# Side-chain changes at a nanobody interface with a DUF2185 domain

A site that sets acidic side chains beside exposed aliphatic ones poses a mixed chemical problem. Covering the hydrocarbon is favorable, but the neighboring carboxylates lose water as they are buried and need new polar partners. The DUF2185 domain-containing protein from Comamonadaceae presents such a site, with an acidic loop next to a largely nonpolar stretch of strands. All structures described here were computational models of the target with its binder, and all outcomes were predicted from them rather than measured.

Target sequence, possibly one domain of the full protein: MTWNFLQPRNLAVITTNRVVAGENEVLHVSHDEDDGGWQFLDGAAFAEADALVVGLGRMIDSDPTLAELADLPEGFVAKRRSKSDAWVRERRV

Starting nanobody (VHH) sequence: QVQLVESGGGLVQAEGSLRLSCLVSGDTIDDKYMGWYRQAPGKQREFVARIIGDDDLKYADSVRGRFTISKDNSKKTLYLQMGSLQPEDTAVYYCRLLSGYIYWGQGTQVTVSS

Folding the sequences together gives this model.
Amino acid sequence: MTWNFLQPRNLAVITTNRVVAGENEVLHVSHDEDDGGWQFLDGAAFAEADALVVGLGRMIDSDPTLAELADLPEGFVAKRRSKSDAWVRERRV
Amino acid sequence: QVQLVESGGGLVQAEGSLRLSCLVSGDTIDDKYMGWYRQAPGKQREFVARIIGDDDLKYADSVRGRFTISKDNSKKTLYLQMGSLQPEDTAVYYCRLLSGYIYWGQGTQVTVSS
Repeated sequence: MTWNFLQPRNLAVITTNRVVAGENEVLHVSHDEDDGGWQFLDGAAFAEADALVVGLGRMIDSDPTLAELADLPEGFVAKRRSKSDAWVRERRV
Repeated sequence: QVQLVESGGGLVQAEGSLRLSCLVSGDTIDDKYMGWYRQAPGKQREFVARIIGDDDLKYADSVRGRFTISKDNSKKTLYLQMGSLQPEDTAVYYCRLLSGYIYWGQGTQVTVSS
């Protein structure tokens, strides 16, 4: 499988316990402008205590549809209503 | 258990310098995503600088050229060298480690007087 992200597979990224447990799908992805970090979230509210840190590669291996976002620029978010819907990208204000 | 303890803050006059330290216990820091953030009274916490592994560095525009992030893997310590300090640098400075979870220190106060 081709790795299309500029970042390495072991880059630490932020997700949630619900996403890791497979309870919710990734529906919101951000590539943060300030620190360059990535977040892979289900779009529901969560507390900081629910946040988990995993490798970028683990996120892509668990959901290959995330690979489309390899070119998401810093300062952008991508959102979709379901795993079968297209991503909509927007600049975070 | 993983703990982060910041030190090195204090009161300093404008144009002065400080070096902050963040000692990590309970984990290694060699390949980690670590950074410094700060929060001034009445403002949101903001990014200052981060290091990924040994050499992938990023700085906020407001501190570039004045602050230097570094670390010593064997001492499990992250540093922030702050030079040319100005009153607007006054804040509580927090160390952050991404390692399974998001870990924060309790912060160290930096106060820059005119």

Residues were numbered sequentially along each chain, without an antibody numbering scheme. In the starting model, binder residues Y33, Y37, F47, R50, K58 and R96 gathered around D35 in the target's acidic loop. Binder L98, G100, Y101 and I102, all in CDR3, lay against target strand residues A12, I14, A51, L52 and V53, while framework W104 hydrogen-bonded to target E48. Each mutant was made from the best design so far and compared with it.

## The acidic loop and the neighboring strands

The first mutant combined Y to T at position 33, in CDR1, with G to S at position 100, in CDR3, and its predicted binding was much weaker. Binder Y33 had rested on target L11 and A12 and hydrogen-bonded to the D35 backbone, while binder G100 had paired its backbone with that of target V53. The mutant could not be placed reliably on the target, so its contacts were unknown. Threonine may have been too short to reach the loop, although this mutant did not separate the changes.

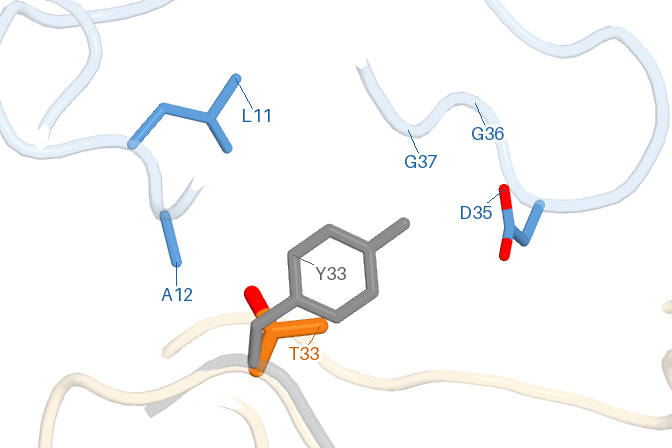
Y to T at position 33 is overlaid on the earlier pose near target L11, A12 and D35, with the old side chain gray, the new one orange and target residues blue. Each close-up shows one of several predicted models, with close polar atoms joined by dashes; only those that persist from model to model count as bonds in the text.

With K to N at position 58, in CDR2, and Y to F at position 101, the modelled interface deteriorated sharply. Binder K58 had formed a salt bridge with target E74, hydrogen-bonded to the E33 and D34 backbone and leaned against D35. Binder Y101 had covered target L52. No dependable binding orientation emerged. Because phenylalanine keeps the aromatic ring, the loss of a long cation beside the acidic loop seemed the likelier cause.

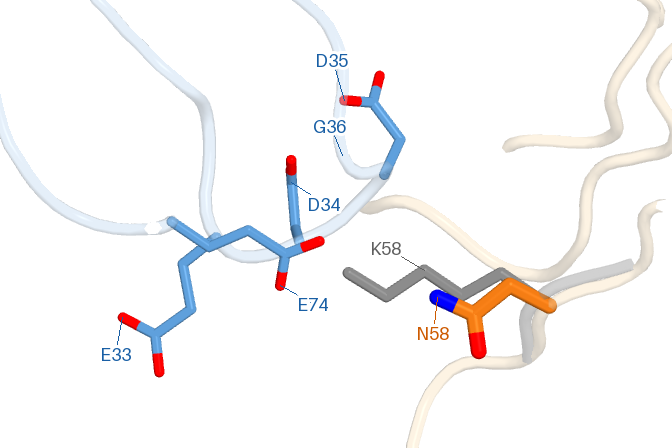
K to N at position 58 is overlaid on the earlier pose beside target E33, D34, D35 and E74.

Y to R at position 33 together with Y to R at position 101 was predicted to be beneficial. Binder R33 kept the hydrogen bond to the target D35 backbone but gave up the packing against L11 and A12. Binder R101 lay against target L52, as the tyrosine had. Added positive charge plausibly suited this acidic site, but neither change could be credited alone. Both were carried forward.

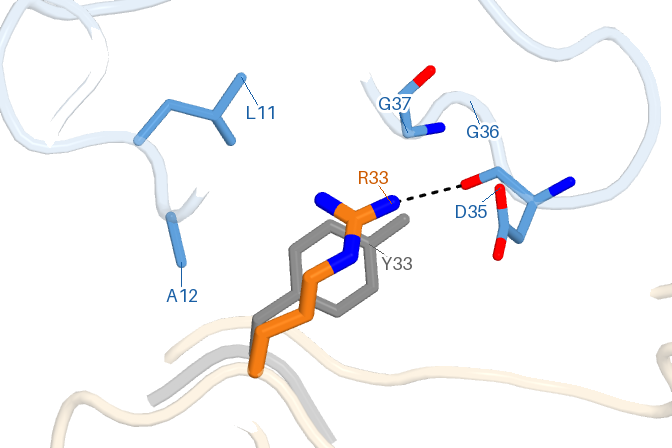
Y to R at position 33 is shown with target L11, A12, D35, G36 and G37.

R to K at position 33 gave higher predicted affinity. Whereas the arginine had bonded to the backbone of target D35, the lysine formed a salt bridge with its side chain. Direct pairing with a carboxylate surrounded by binder residues probably accounted for the gain. The best design so far now carried K33 and R101.

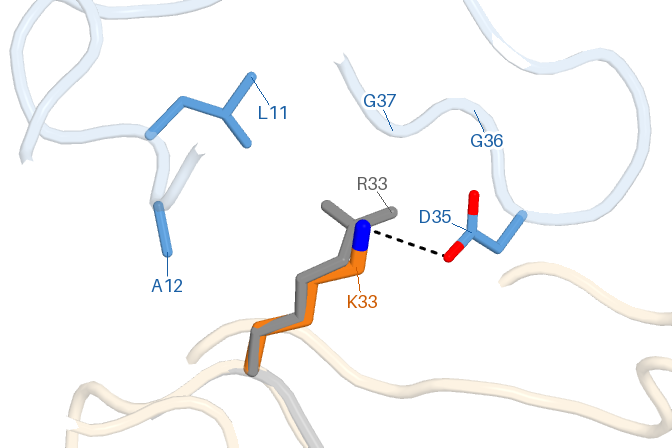
R to K at position 33 is shown with target D35 and nearby L11, A12, G36 and G37.

## CDR2, CDR3 and the rim of the site

G to S at position 100, this time alone, was predicted to be neutral. The serine preserved the main-chain hydrogen bond to target V53, an interaction that needs no particular side chain. This tolerance suggested that T33 had been the more damaging change in the first mutant, although the backgrounds differed. G100 was retained.

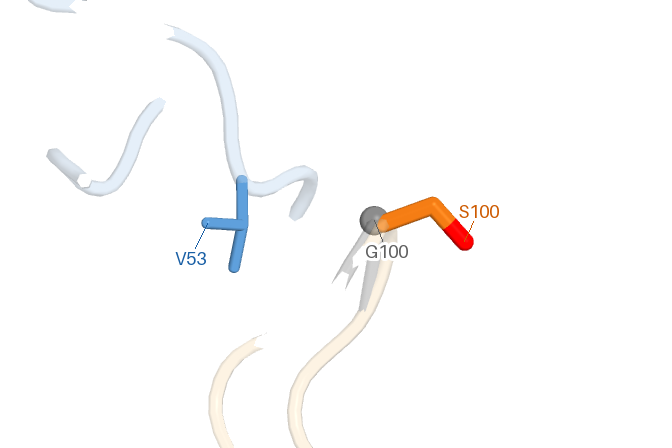
G to S at position 100 is shown beside target V53.

Predicted binding was essentially unchanged by D to S at position 55, in CDR2. Neither side chain made a persistent contact with the target. Removing a negative charge might be expected to help against an acidic surface, but this one apparently lay too far away to matter, and the change was not kept.

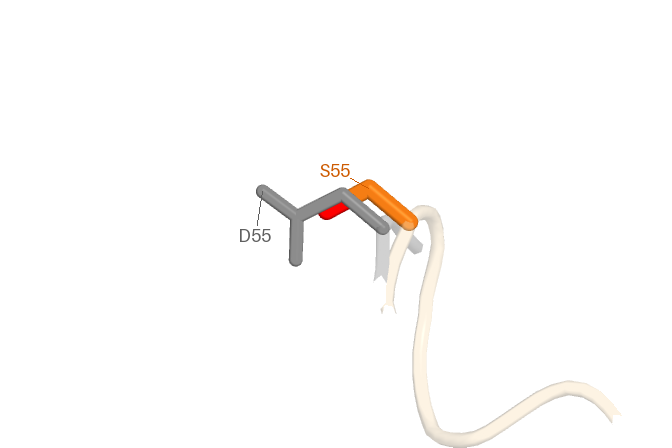
D to S at position 55 is shown with no target residue near enough to be drawn.

After I to M at position 52, also in CDR2, predicted affinity was much lower. The isoleucine had only grazed target L11, whereas the methionine packed against it. That added contact did not explain the result. One possibility was that the compact, β-branched isoleucine supported the local shape of the binder in a way that a longer side chain could not.

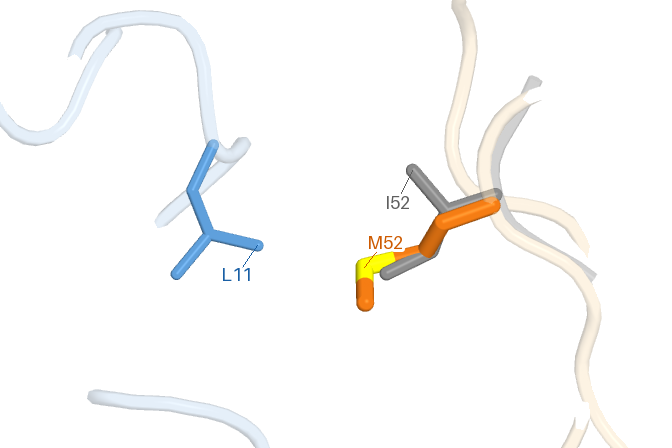
I to M at position 52 is shown beside target L11.

The next mutant carried K to R at position 33, R to M at position 50 and R to K at position 101, and the modelled interface deteriorated markedly. Binder position 33 exchanged its salt bridge with target D35 for a backbone hydrogen bond. In CDR2, M50 touched D35 but could not reproduce the hydrogen bond from R50 to its backbone. Binder R101, which in the best design so far both covered target L52 and bonded to the A49 backbone, gave way to a lysine that merely brushed V53. Only the change at position 33 had been compared in isolation, so the share of the other two remained uncertain.

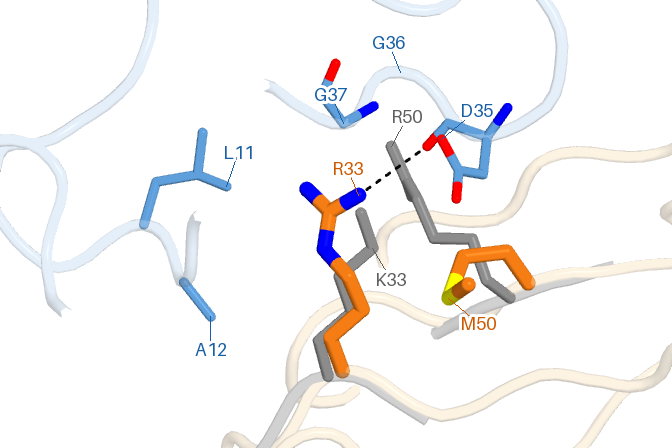
K to R at position 33 and R to M at position 50 are shown with target L11, A12, D35, G36 and G37.

S to R at position 99, in CDR3, was predicted to be strongly deleterious. Both residues made only glancing contact with target V53, so the contacts offered no explanation. The result did indicate that positive charge was not favored at every position near this site.

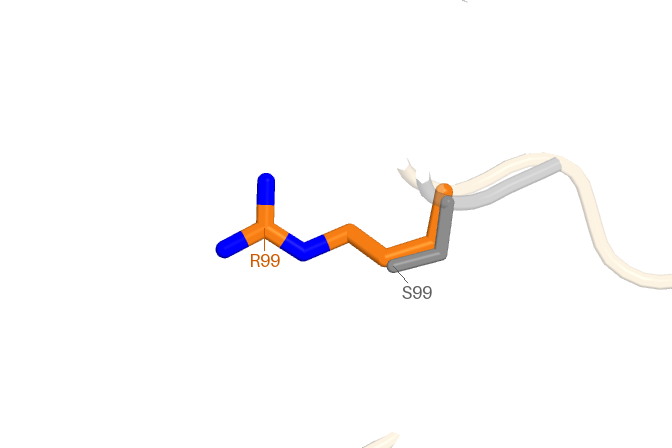
S to R at position 99 is shown without target residues, none being close enough to draw.

I to W at position 52 made predicted binding far weaker. In place of the isoleucine's marginal contact with target L11, the indole spread over P8, N10 and L11, and binder K33 lost its salt bridge with target D35. The bulky ring may have disturbed the fit around the acidic loop. As with methionine, more packing from this position accompanied a poorer prediction, and I52 stayed.

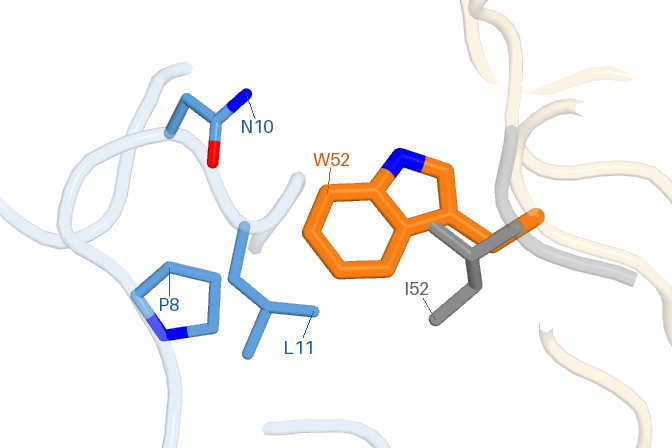
I to W at position 52 is shown against target P8, N10 and L11.

## The residues around target D35 and E74

Combining K to D at position 33, K to R at position 58 and R to G at position 101 gave much lower predicted affinity. Beforehand, binder K33 had paired with target D35, K58 had touched D35 and paired with E74, and R101 had engaged A49 and L52. The mutant's placement was too uncertain for new contacts to be assigned. An aspartate facing D35 would be expected to repel it, and glycine left no side chain to cover L52. The effect of R58 could not be separated from these.

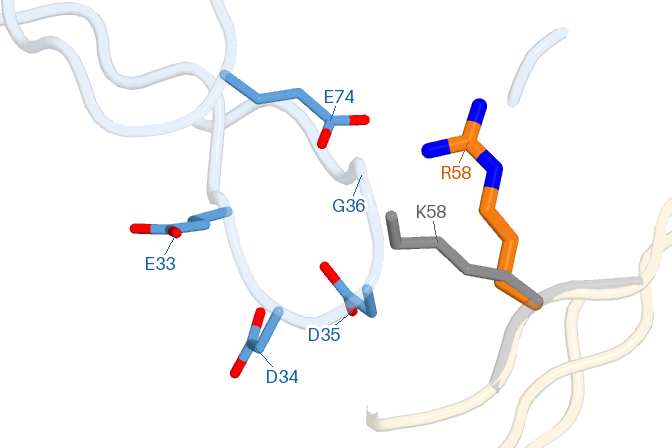
K to R at position 58 is overlaid on the earlier pose with target E33, D34, D35 and E74.

When the only change was K to L at position 33, the modelled interface deteriorated greatly. The leucine settled against target A12, and the salt bridge with D35 disappeared. A small nonpolar contact was apparently poor compensation for leaving the acidic loop.

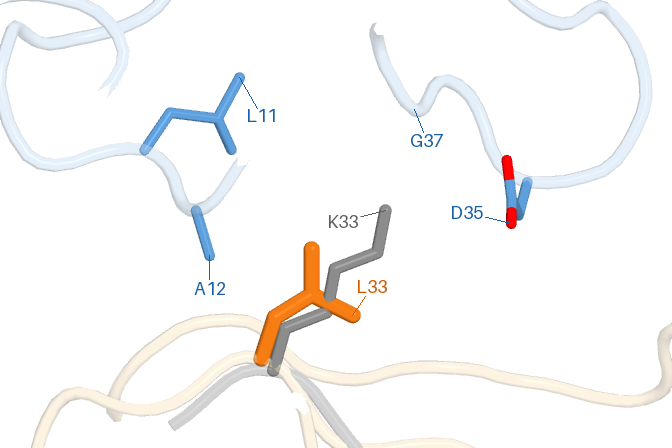
K to L at position 33 is shown with target L11, A12, D35 and G37.

A mutant with K to R at position 32, K to W at position 33 and K to R at position 58 showed stronger predicted binding. Binder position 32, in CDR1, had no lasting target contact before or after. Binder W33 gave up the salt bridge but stretched across target L11, D35 and G37, so that, unlike leucine, it stayed in touch with the acidic loop. Glycine has no side chain and can let a flat ring approach the backbone closely.

Binder R58 kept the packing against target D35 and the salt bridge with E74. It also hydrogen-bonded to the E33 and D34 backbone, as K58 had done at the start but no longer did in the best design so far. Either the broad indole or the guanidinium's hydrogen bonds could have contributed to the gain. All three changes were carried forward alongside R101.

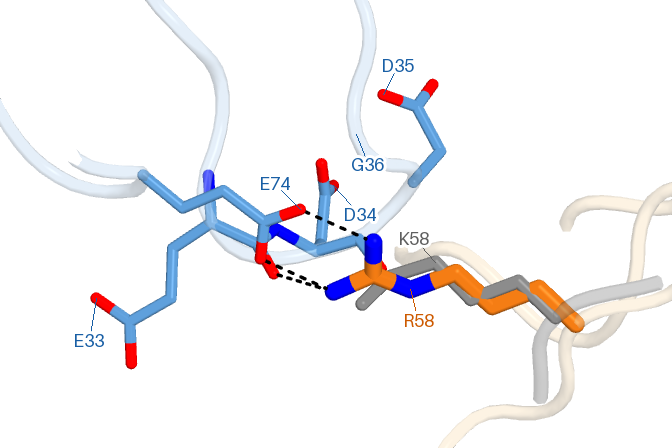
K to R at position 58 is shown with target E33, D34, D35, G36 and E74.

R to P at position 58 was predicted to be highly deleterious. The arginine had engaged target E33, D34, D35 and E74, and without it no trustworthy arrangement of the complex was obtained. Proline has neither a charge nor a hydrogen-bond donor, and it constrains the backbone, so both lost interactions and local distortion were plausible causes.

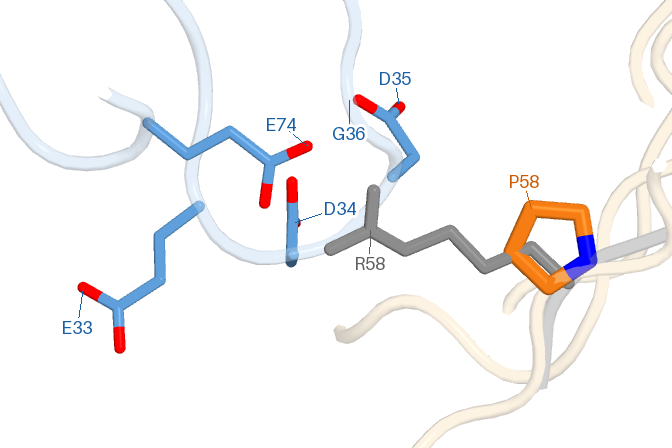
R to P at position 58 is overlaid on the earlier pose near target E33, D34, D35 and E74.

## The nonpolar patch and its border with the loop

L to R at position 98 with I to L at position 102 led to much weaker predicted binding. Binder L98 had covered target A12 and V53. The arginine instead lay against I14 and V53 and formed a salt bridge with D35, while binder R96 lost its own bridge to that residue. Binder L102 kept contact with target I14 but traded A51 for V53, and binder W33 gained contact with A12. The new ion pair thus seemed only to replace an existing one, at the likely cost of putting a charge on a nonpolar surface, although the change at position 102 may also have contributed.

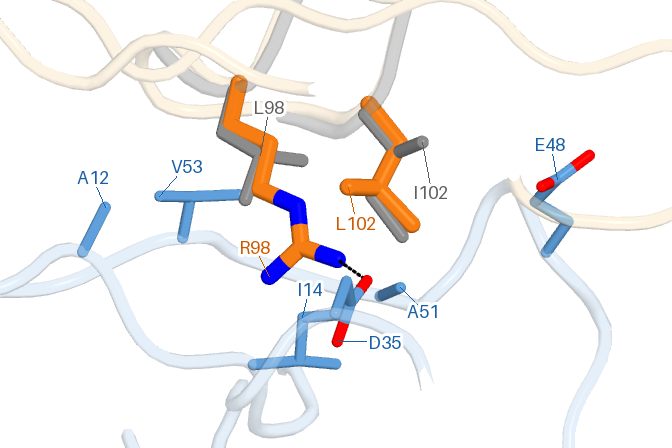
L to R at position 98 and I to L at position 102 are shown with target A12, I14, D35, E48, A51 and V53.

For R to K at position 32, W to R at position 33 and R to Y at position 101, predicted affinity was far lower. Binder position 32 still made no stable contact. Binder R33 offered a hydrogen bond to the target D35 backbone in place of the indole's broad packing, and Y101 kept contact with target L52 but lacked the bond to the A49 backbone. The losses at positions 33 and 101 were the most plausible causes, though their shares were unresolved.

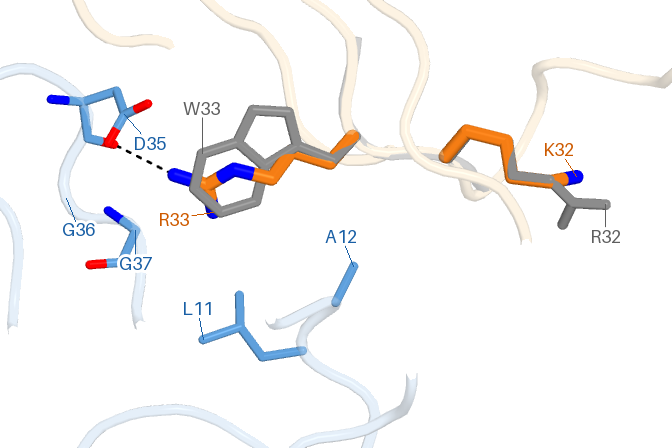
W to R at position 33 and R to K at position 32 are shown with target L11, A12, D35, G36 and G37.

S to V at position 99 left predicted affinity about the same. Valine, like serine, only skimmed target V53. Taken with the earlier arginine mutant, this suggested that the position accepted small side chains, polar or not, more readily than a long charged one. S99 was retained.

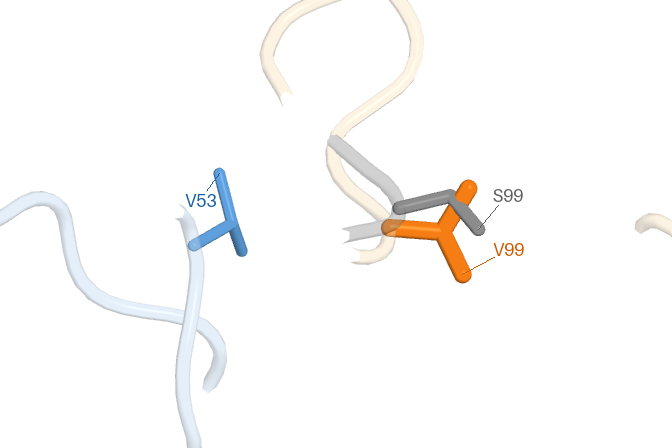
S to V at position 99 is shown beside target V53.

With W to R at position 33, D to S at position 55 and R to K at position 58, the modelled interface deteriorated substantially. Binder S55 stayed clear of the target, and K58 reproduced the contacts of R58. Binder R33 again replaced packing against target L11, D35 and G37 with a bond to the D35 backbone, and binder L98 lost contact with target A12. Since the change at position 55 had been neutral earlier, removal of the tryptophan was the likeliest cause, although it was not tested alone.

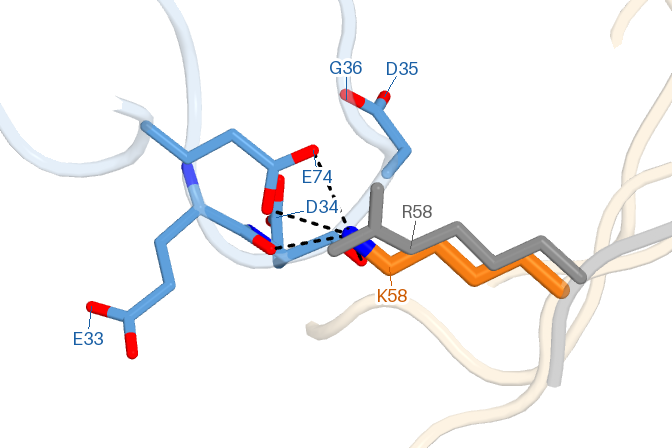
R to K at position 58 is shown with target E33, D34, D35, G36 and E74.

## The whole interface

The best design overall carried K to R at position 32, Y to W at position 33, K to R at position 58 and Y to R at position 101. Its predicted binding was much stronger than that of the starting nanobody, and its interface was modelled with confidence.

Final nanobody sequence: QVQLVESGGGLVQAEGSLRLSCLVSGDTIDDRWMGWYRQAPGKQREFVARIIGDDDLRYADSVRGRFTISKDNSKKTLYLQMGSLQPEDTAVYYCRLLSGRIYWGQGTQVTVSS

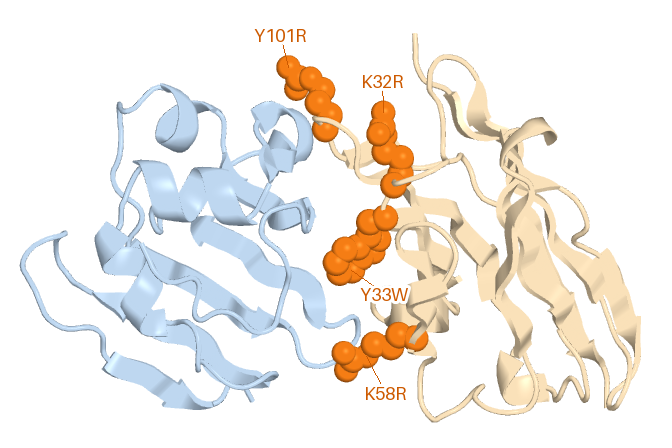
The final complex is shown with the target pale blue, the binder pale orange and the side chains that differ from the start as orange spheres.

The predictions favored a binder that enclosed target D35 with both polar partners and aromatic surface. Binder R96 supplied a salt bridge, Y37 a hydrogen bond, and F47 and W33 the packing. Position 33 was best served by a side chain that engaged the loop closely, either lysine through its charge or, in the best combination, tryptophan through its broad face. Position 58 favored a long cation able to reach target E74 and the loop backbone.

Along the strands, the favored design kept aliphatic L98 and I102 over target A12, I14, A51 and V53, with glycine at position 100, where serine was also tolerated, for backbone pairing with V53. Binder R101 combined packing against target L52 with a hydrogen bond to the A49 backbone, and W104 bonded to target E48.

The predictions argued against leucine at binder position 33, methionine or tryptophan at 52, proline at 58 and arginine at 99. On the less direct evidence of combined changes, they also disfavored short or acidic residues at 33, asparagine at 58 and arginine at 98. Extra contact or positive charge was not enough by itself, particularly where it came at the expense of an existing interaction with target D35.